Antibody Fv designs against a helix-turn-helix domain-containing protein from the Patescibacteria group

Target sequence, whose residues carry no chain tag below: MSLGDDWPDLLTVKEVAKILRVAPLTVKRWGKRGKLPAIRINSRGDRRYKKEAVLWLLGAQPTEAGQTSNQ

Starting Fv, numbered sequentially along its heavy (HC) and light (LC) chains: VH: QVQLVQSGGGLVQPGGSLRVSCAASGFTFSRYWMDWVRQAPGKGFEWVGRSRYKPNDYTTEYAASVRGRFTISRHTSEDLLYLELNTVKTEDTAVYFCAREGVYLLGGQGLAEALTIWGQGTMVTVSS VL: DIQMTQSPSSVSASVGDRVIITCRASQGISSELAWYQQKPGRAPRLLIYDASRLESGVPSRFSGRGSGTEFTLTINSLQPEDFATYYCQQDKSNPFTFGGGTKVEIK

Backbone model:
């Protein structure tokens, strides 16, 4: 079983901050820089983050990517 | 071993075109932002542009000095990064480096990034 | 764009000397600064990220310090292999920008 197998496909700012062990503001800053692509889900600007991007930031591949080791 | 091996380059006349290539090995190419940085002879560095990674759909970004003239792309199945220089000017004369962006987790302080792996450089000379 | 100013532009030093290189940003960049070493005819090598964190495989005689707008790279006890040009680079905002470089010459 690989890291993130039990995560939803889209993560909230709070969930990402917990996973990365950083402040929520840091997550938003990295989203603005493009390292954590975000999807706006309503007109209020609420954001979700792709699980794939979080895993790739952590250096792990999603299980479906066919990766056999963490490097 | 992790490395970037460059090829291409050479002499080109103003207004001409050429392509510089960068072959990645020893790491998962799709997981990294990749940058082009140039160094004019005897000078410091200027960031040229980048190709973002697979979660960004490999979108690109360019310095103002080259936007509209240069194109960055990837051949993802062969782990190649390209820089196409079009409508070149004499001020484009430089050694062009490809580089891999690294990201560091800093805990509660956030994230850091740096250009962790560099290719050996490719000389492009724009001369009449 | 954030301008990065390095000083001195060059320094001549003996093996064993302490060398201090300064980098100044035109606006605050927190700790978002890296240091690179480049030997003639070669690609740069990352030394320091996040102002003070040593990259893996870099000798401990290299250290970085600073926050905000003023940063230093220190080489404690200069070695013959440290002959090179050193560059700072901010990663606070796009575009990435670099200092003009400091050439360290070994006597």
């Amino acid at each position: 079983m690989s890291l993130g197998d039990d995560w939803p496909d889209l993560l909230t700012v709070k969930e990402v901050a917990k996973i990365l062990r950083v402040a929520p503001l840091t997550v938003k800053r990295w989203g603005k820089r493009g390292k954590l692509p975000a999807i706006r889900i309503n007109s209020r600007g609420d954001r979700r983050y792709k699980k794939e991007a979080v895993l790739w930031l952590l250096g792990a591949q999603p299980t479906e990517a066919g990766q056999t080791s963490n490097q | 071993q992790v490395q970037l091996v460059q090829s291409g380059g050479g002499l080109v006349q103003p207004g001409g075109s050429l392509r510089v290539s960068c072959a990645a090995s020893g790491f998962t190419f799709s997981r990294y932002w990749m940058d082009w940085v140039r160094q004019a002879p005897g000078k410091g560095f200027e960031w040229v542009g980048r190709s973002r990674y697979k979660p960004n759909d490999y979108t690109t970004e360019y310095a103002a000095s080259v936007r509209g003239r240069f194109t960055i792309s990837r051949h993802t199945s062969e782990d190649l990064l390209y820089l196409e220089l079009n409508t070149v000017k004499t001020e484009d004369t430089a050694v062009y480096f490809c580089a891999r962006e690294g990201v560091y987790l800093l805990g509660g302080q956030g994230l850091a990034e740096a250009l962790t792996i560099w290719g050996q450089g490719t000389m492009v000379t724009v001369s009449s | 764009d954030i301008q990065m100013t390095q000083s001195p532009s060059s320094v001549s030093a003996s093996v064993g000397d302490r060398v201090i290189i300064t980098c100044r940003a035109s606006q605050g960049i927190s700790s978002e600064l890296a240091w690179y070493q480049q030997k003639p005819g070669r690609a740069p090598r990352l030394l320091i990220y996040d102002a003070s964190r040593l990259e893996s495989g870099v000798p401990s005689r290299f250290s970085g310090r600073g926050s905000g707008t003023e940063f230093t790279l220190t080489i404690n006890s200069l070695q013959p292999e440290d002959f090179a040009t050193y560059y700072c680079q901010q990663d606070k905002s796009n575009p990435f920008t670099f200092g003009g470089g400091t050439k360290v010459e070994i006597k």

All structures and binding effects are computed rather than measured, and may be mistaken.

Variant 1. HC p.Thr28Gly + p.Asn56Asp + p.Gly108Asp comes out behind the starting design, the first template, in the prediction. It has no reliable pose. In the template, HC Asn56 hydrogen-bonds to the backbone of target Gly34, HC Gly108 makes a backbone-to-backbone hydrogen bond with Arg21, and HC Thr28 has no lasting contact. Aspartate lacks the donor group of asparagine and restricts a loop more than glycine does, so either bond could suffer.

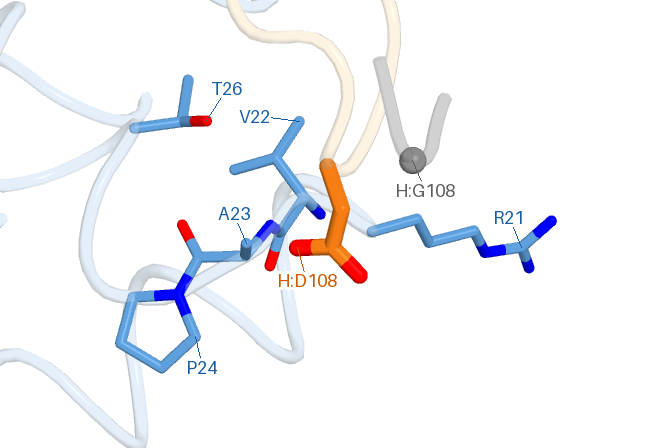
HC p.Gly108Asp, laid onto the template pose near target Arg21, Val22 and Thr26, with the old side chain gray, the new one orange and target residues blue. Only one of the repeated predictions is pictured each time, with dashes for its possible hydrogen bonds; a bond that most other predictions lack is treated as absent in the text.

Variant 2. With HC p.Tyr53His, predicted binding is essentially unchanged, and the template stays. The tyrosine hydrogen-bonds to the backbone of target Lys35 and packs against Trp56, whereas the histidine only grazes them. The pose shifts: HC Pro55 leaves Glu52, while HC Asn56 gains Pro37 and HC Leu111 gains Lys35, which may offset the losses.

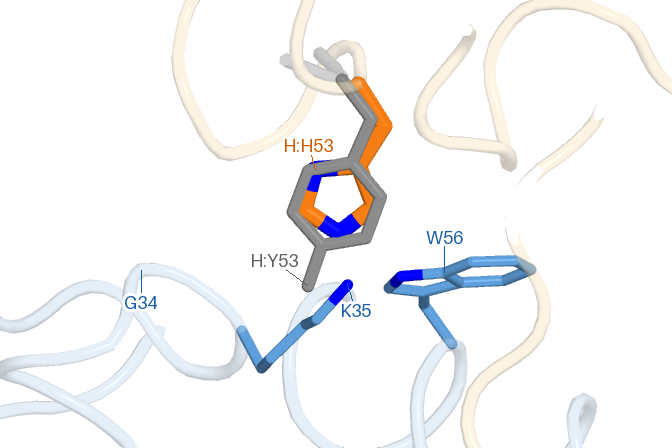
HC p.Tyr53His near target Gly34, Lys35 and Trp56, with the template laid onto the new pose.

Variant 3. HC p.Leu111Val is predicted to weaken binding. The leucine, in CDR-H3, rests against target Trp30, and with valine the complex cannot be placed with confidence. A shorter side chain that branches close to the backbone probably reaches the indole ring less well.

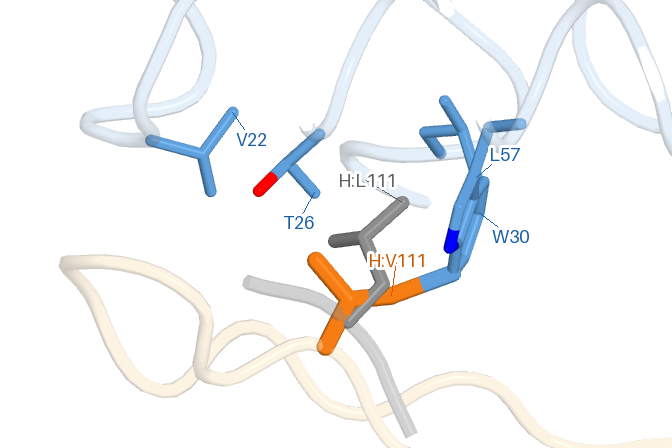
HC p.Leu111Val with target Val22, Thr26, Trp30 and Leu57.

Variant 4. HC p.Ser30Phe + p.Arg31Trp + p.Glu113Trp is expected to hurt. In the template, HC Ser30 makes no stable contact, HC Arg31 lies against target Trp56, and HC Glu113 forms a salt bridge with Lys35. The variant has no dependable pose. Crowding by the aromatic rings and loss of the charge pair are both plausible causes.

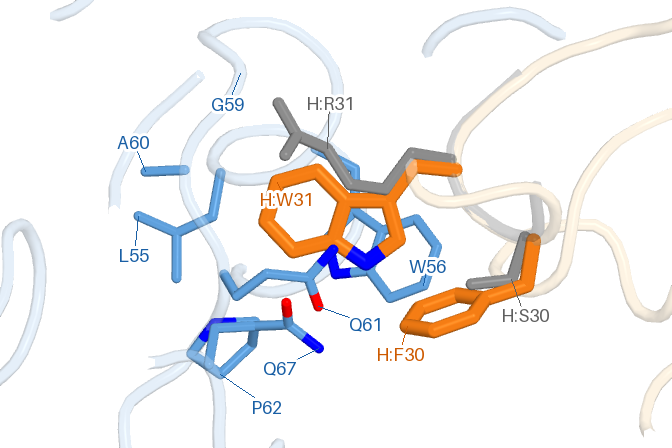
HC p.Ser30Phe + p.Arg31Trp, laid onto the template pose near target Trp56, Gly59 and Ala60.

Variant 5. HC p.Tyr53Pro + p.Gly110Pro + p.Leu111Met falls far behind in the prediction. No convincing pose emerges. The edits replace the tyrosine bonded to the backbone of target Lys35, a glycine that skims Val22 and Thr26, and the leucine on Trp30. Prolines could distort both CDR-H2 and CDR-H3, although no edit is tested alone.

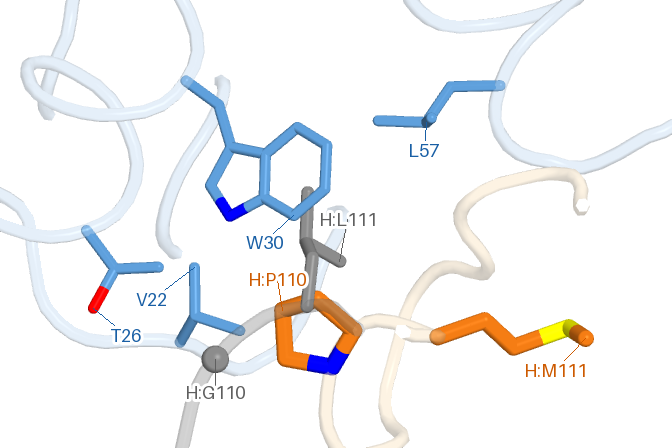
HC p.Gly110Pro + p.Leu111Met, laid onto the template pose near target Val22, Thr26 and Trp30.

Variant 6. HC p.Lys54Glu + p.Glu113Asp + LC p.Phe96Trp is predicted to strengthen binding greatly, and becomes the template. HC Glu113 pairs only with target Lys35; in the shifted pose, HC Asp113 forms salt bridges with Arg29, Arg33 and Lys35 and hydrogen-bonds to Trp30. LC Trp96 packs against Arg33, where the phenylalanine has no lasting contact. HC Glu54 lies against Trp56, where the lysine merely brushes Glu52.

HC Trp33 also gains Arg33, and HC Arg31 bonds to the backbone of Trp56 and Ala60. In exchange, LC Glu32 loses its salt bridge with Arg33, and HC Pro55 leaves Glu52 and Ala53. A carboxylate amid basic residues and indole rings against an arginine both make chemical sense, but the credit belongs to the edits as a set.

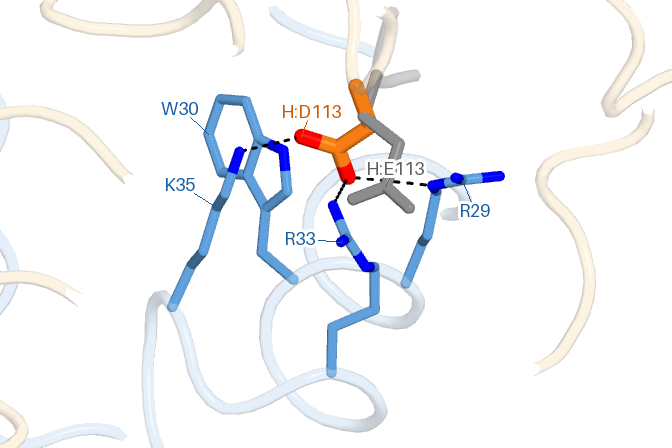
HC p.Glu113Asp among target Arg29, Trp30, Arg33 and Lys35, with the previous template laid onto the new pose.

Variant 7. Predicted binding is improved by HC p.Pro55Phe, which joins the previous edits in the template. At this CDR-H2 position the proline now touches only target Trp56, whereas phenylalanine also covers Pro37, Glu52 and Ala53. HC Leu105 gains packing against Leu57 as well. The larger ring probably buries a mostly nonpolar patch that proline leaves open.

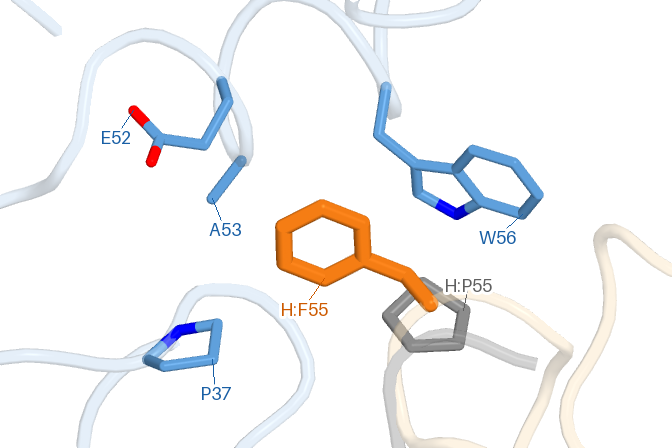
HC p.Pro55Phe with target Pro37, Glu52, Ala53 and Trp56.

Variant 8. HC p.Asp57Trp + p.Leu105Ile + LC p.Trp96Asn is expected to hurt badly. HC Leu105 packs against target Leu20 and Leu57 and pairs its backbone with that of Leu57; isoleucine trades all this for contact with Trp30. LC Asn96 scarcely reaches Arg33, and HC position 57 makes no firm contact with either side chain. The losses at HC 105 and LC 96 are the likelier causes.

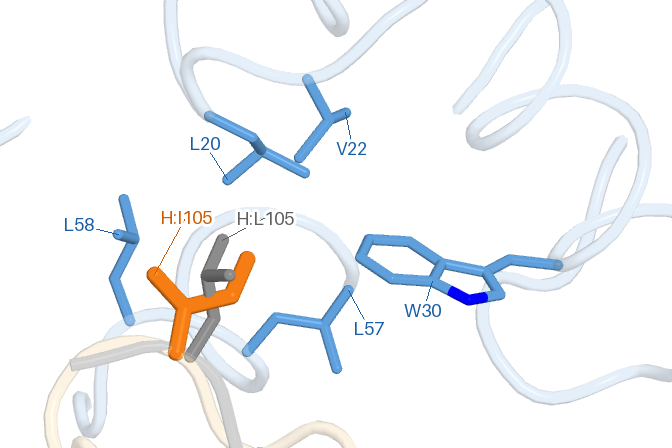
HC p.Leu105Ile with target Leu20, Trp30 and Leu57.

Variant 9. HC p.Arg50Asn + p.Tyr53His + p.Asp57Asn comes out behind in the prediction. HC Asn50 removes a positive charge close to target Arg33, which looks favorable, and HC position 57 stays out of contact. HC His53 keeps the bond to the Lys35 backbone and the Trp56 contact, but no longer packs on Lys35. Despite gains elsewhere, HC Glu54 leaves Trp56, HC Leu105 loses its backbone bond and HC Asp113 stops packing on Arg33. Histidine alone is neutral on the earlier template, so the cause remains unclear.

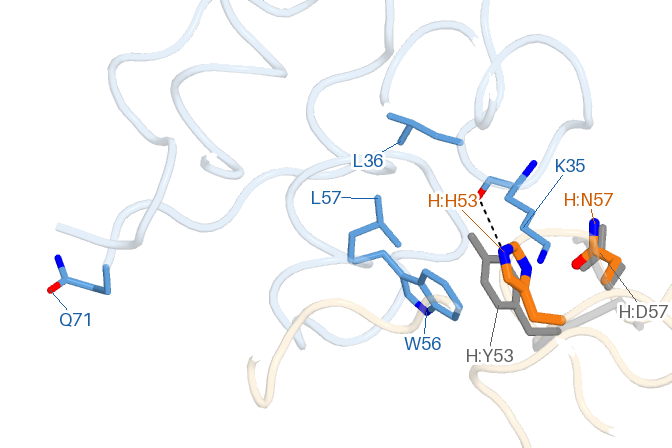
HC p.Tyr53His + p.Asp57Asn with target Lys35, Leu36 and Trp56.

Variant 10. HC p.Arg31Asn is predicted to weaken binding sharply. This CDR-H1 arginine packs against target Trp56 and Gly59 and hydrogen-bonds to the backbone of both, while asparagine only grazes Trp56. The pose shifts, HC Tyr104 leaves Gly59, and HC Leu105 loses its bond to Leu57. Arginine's reach and hydrogen-bond donors seem to secure this end of the target helix.

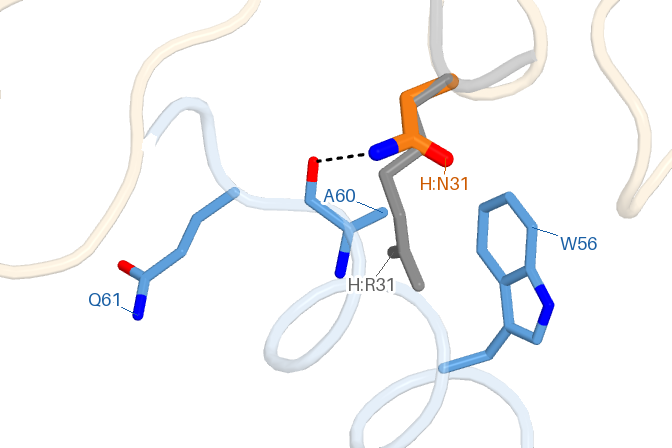
HC p.Arg31Asn near target Trp56, Ala60 and Gln61, with the template laid onto the new pose.

Variant 11. Predicted binding is much reduced with HC p.Ser30Gly + p.Tyr104Asp + LC p.Trp96Leu. HC position 30 hardly touches target Trp56 before or after. HC Asp104 gives up the tyrosine's packing on Gly59, and LC Leu96 retains little contact with Arg33. HC Arg31 also loses Gly59, and HC Leu105 its backbone bond. Either aromatic ring, or both, may be needed to hold the interface together.

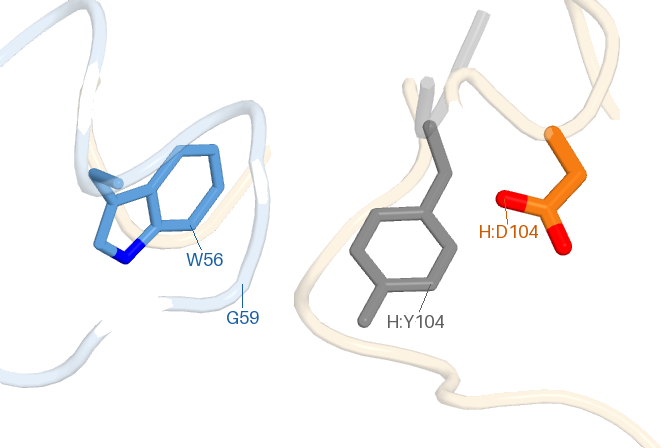
HC p.Tyr104Asp with target Trp56 and Gly59.

Variant 12. HC p.Asp113Phe lands far behind the template in the prediction. Aspartate here forms salt bridges with target Arg29, Arg33 and Lys35, and phenylalanine leaves no trustworthy pose. A bulky, uncharged ring presumably leaves this basic cluster without its central partner. As a lone edit, it shows that the position matters in its own right.

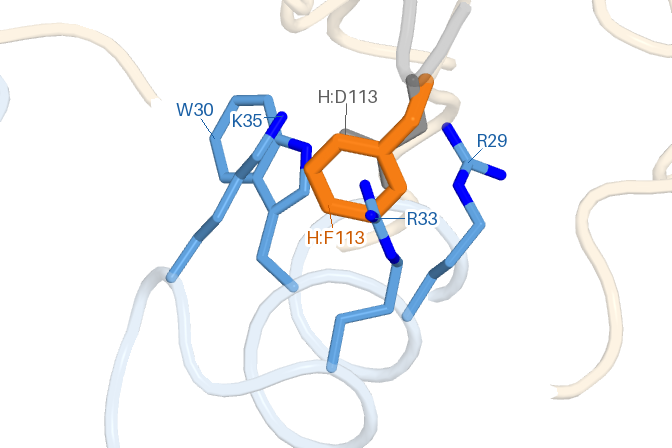
HC p.Asp113Phe, laid onto the template pose among target Arg29, Trp30, Arg33 and Lys35.

Variant 13. HC p.Glu101Leu + p.Asp113Glu + LC p.Asp91Glu is expected to hurt considerably. The Fv adopts a different pose. HC Leu101 cannot make the glutamate's salt bridges with target Arg33 and Lys35, and HC Glu113 pairs with Lys35 alone, as in the starting design. LC position 91 has no stable contact either way. Both the amount and the placement of negative charge may matter, but this variant cannot separate them.

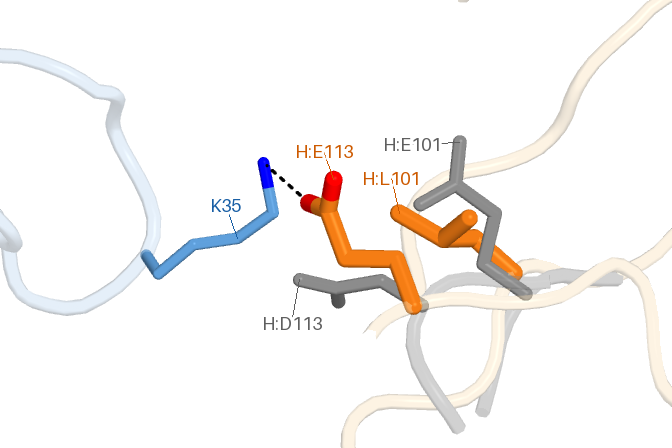
HC p.Glu101Leu + p.Asp113Glu near target Lys35, with the template laid onto the new pose.

Variant 14. With HC p.Arg31Leu, predicted binding drops steeply. Leucine still packs against target Trp56 and bonds to it through its own backbone, but loses Gly59. The pose shifts, and new contacts such as HC Tyr32 on Trp56 come with the loss of HC Trp33 on Arg33 and HC Tyr53 on Lys35. Taken with variant 10, this suggests that neither a short polar side chain nor a purely hydrophobic one replaces arginine.

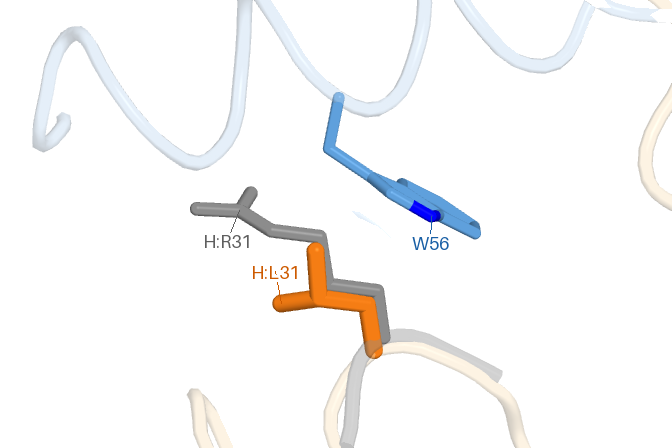
HC p.Arg31Leu near target Trp56, with the template laid onto the new pose.

Variant 15. HC p.Phe55Leu + p.Asn56Arg + p.Glu101Lys is predicted to weaken binding severely. No pose is reliable. The edits replace the ring over target Pro37 and Trp56, the asparagine bonded to Gly34, and the glutamate paired with Arg33 and Lys35. Bringing positive charge to this basic surface probably causes repulsion, though the lost ring may contribute.

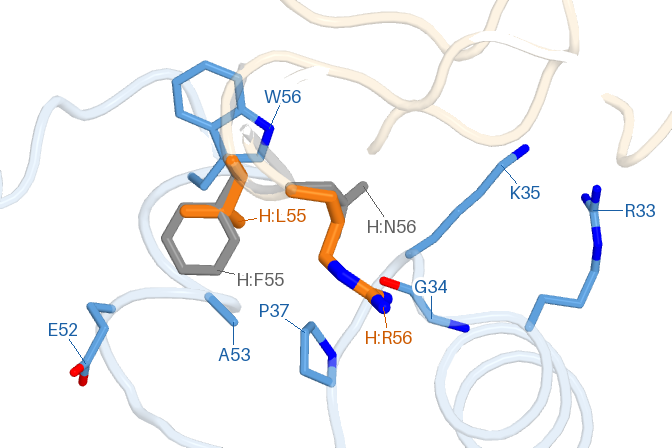
HC p.Phe55Leu + p.Asn56Arg, laid onto the template pose near target Gly34, Lys35, Pro37 and Trp56.

Variant 16. HC p.Phe55Val + p.Gly102Trp + p.Leu105Ile trails by a wide margin in the prediction. HC Val55 keeps target Pro37 and Trp56 but misses Glu52 and Ala53. HC Gly102 bonds through its backbone to Lys35, and HC Leu105 sits on Leu20 and Leu57; both replacements meet Pro62 instead. In the shifted pose HC Tyr104 gains Leu20 and Trp30, but HC Trp33 and HC Glu101 lose Arg33. There may be no room for tryptophan at HC 102.

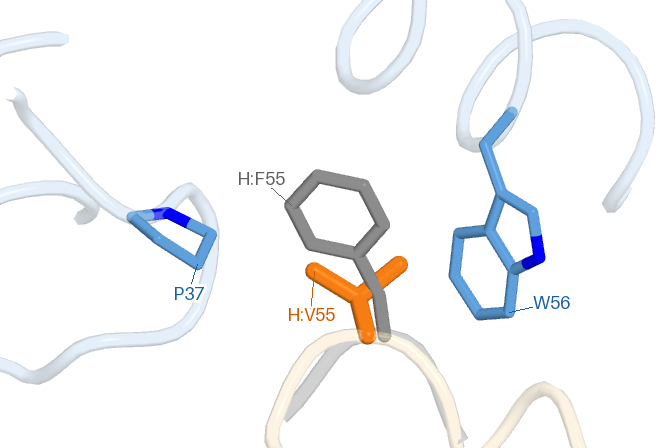
HC p.Phe55Val near target Pro37 and Trp56, with the template laid onto the new pose.

Variant 17. Predicted binding is greatly reduced by HC p.Tyr53Val. Valine loses the tyrosine's hydrogen bond and packing at target Lys35, and only skims Trp56. HC Trp33 also leaves Arg33, and HC Glu54 leaves Trp56. Since histidine is tolerated on the starting design, the position appears to prefer a flat ring with a polar group.

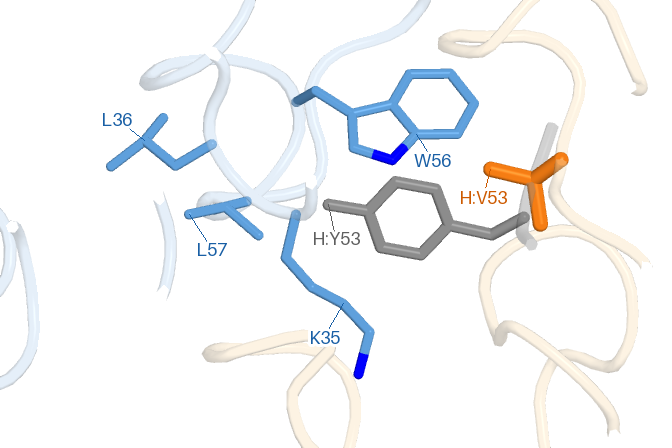
HC p.Tyr53Val with target Lys35, Leu36, Trp56 and Leu57.

Variant 18. HC p.Ser30Asn + p.Arg31Asn + LC p.Asp50Glu comes out far behind in the prediction. HC Asn31 packs against target Trp56 but lacks the arginine's hydrogen bonds, HC Asn30 loses the serine's faint contact, and LC Glu50 drops the aspartate's salt bridge with Arg29. The pose shifts, pulling HC Val103 off Trp30 and HC Tyr104 off Gly59. Variant 10 suggests that losing the arginine could alone account for the result.

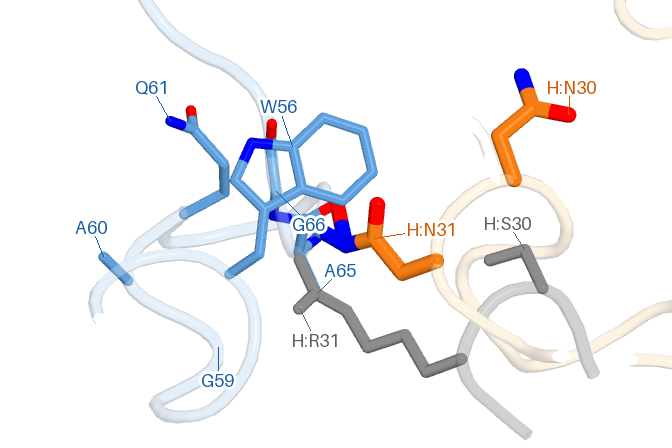
HC p.Ser30Asn + p.Arg31Asn with target Trp56, Gly59, Ala60 and Gln61.

The best design overall is variant 7, carrying HC p.Lys54Glu + p.Pro55Phe + p.Glu113Asp + LC p.Phe96Trp. It is far ahead of the start in the prediction, with a modelled interface of moderate confidence.

Final sequence: VH: QVQLVQSGGGLVQPGGSLRVSCAASGFTFSRYWMDWVRQAPGKGFEWVGRSRYEFNDYTTEYAASVRGRFTISRHTSEDLLYLELNTVKTEDTAVYFCAREGVYLLGGQGLADALTIWGQGTMVTVSS VL: DIQMTQSPSSVSASVGDRVIITCRASQGISSELAWYQQKPGRAPRLLIYDASRLESGVPSRFSGRGSGTEFTLTINSLQPEDFATYYCQQDKSNPWTFGGGTKVEIK

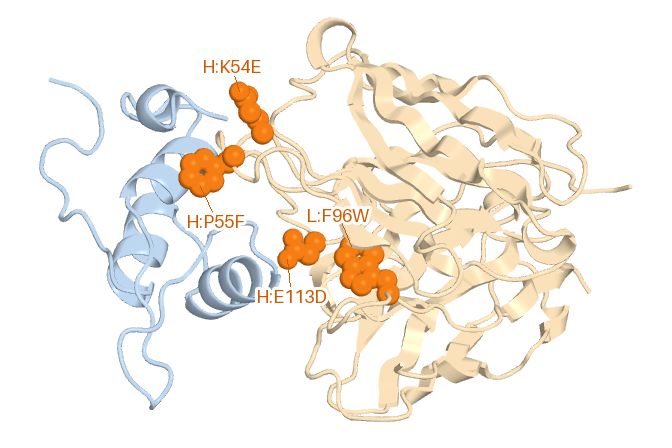
The whole final complex, with the target pale blue, the binder pale orange and side chains that differ from the start as orange spheres.

Against the target's basic cluster of Arg29, Arg33 and Lys35, the predictions favor carboxylates, most clearly aspartate at HC 113, supported by HC Glu101 and LC Asp50. Tryptophans at HC 33 and LC 96 pack against Arg33. Around Trp56, they favor arginine at HC 31 to reach the backbone through Gly59, a polar aromatic ring at HC 53, and phenylalanine at HC 55 to extend over Pro37, Glu52 and Ala53. The nonpolar surface of Leu20, Trp30 and Leu57 suits leucines at HC 105 and HC 111.

The predictions disfavor removing the acid at HC 113, replacing the arginine at HC 31, and putting valine at HC 53 or HC 111. On evidence from combined edits only, they also argue against positive charge facing the basic cluster, smaller side chains at LC 96 or HC 55, isoleucine at HC 105, and prolines or bulky residues in place of the CDR-H3 glycines.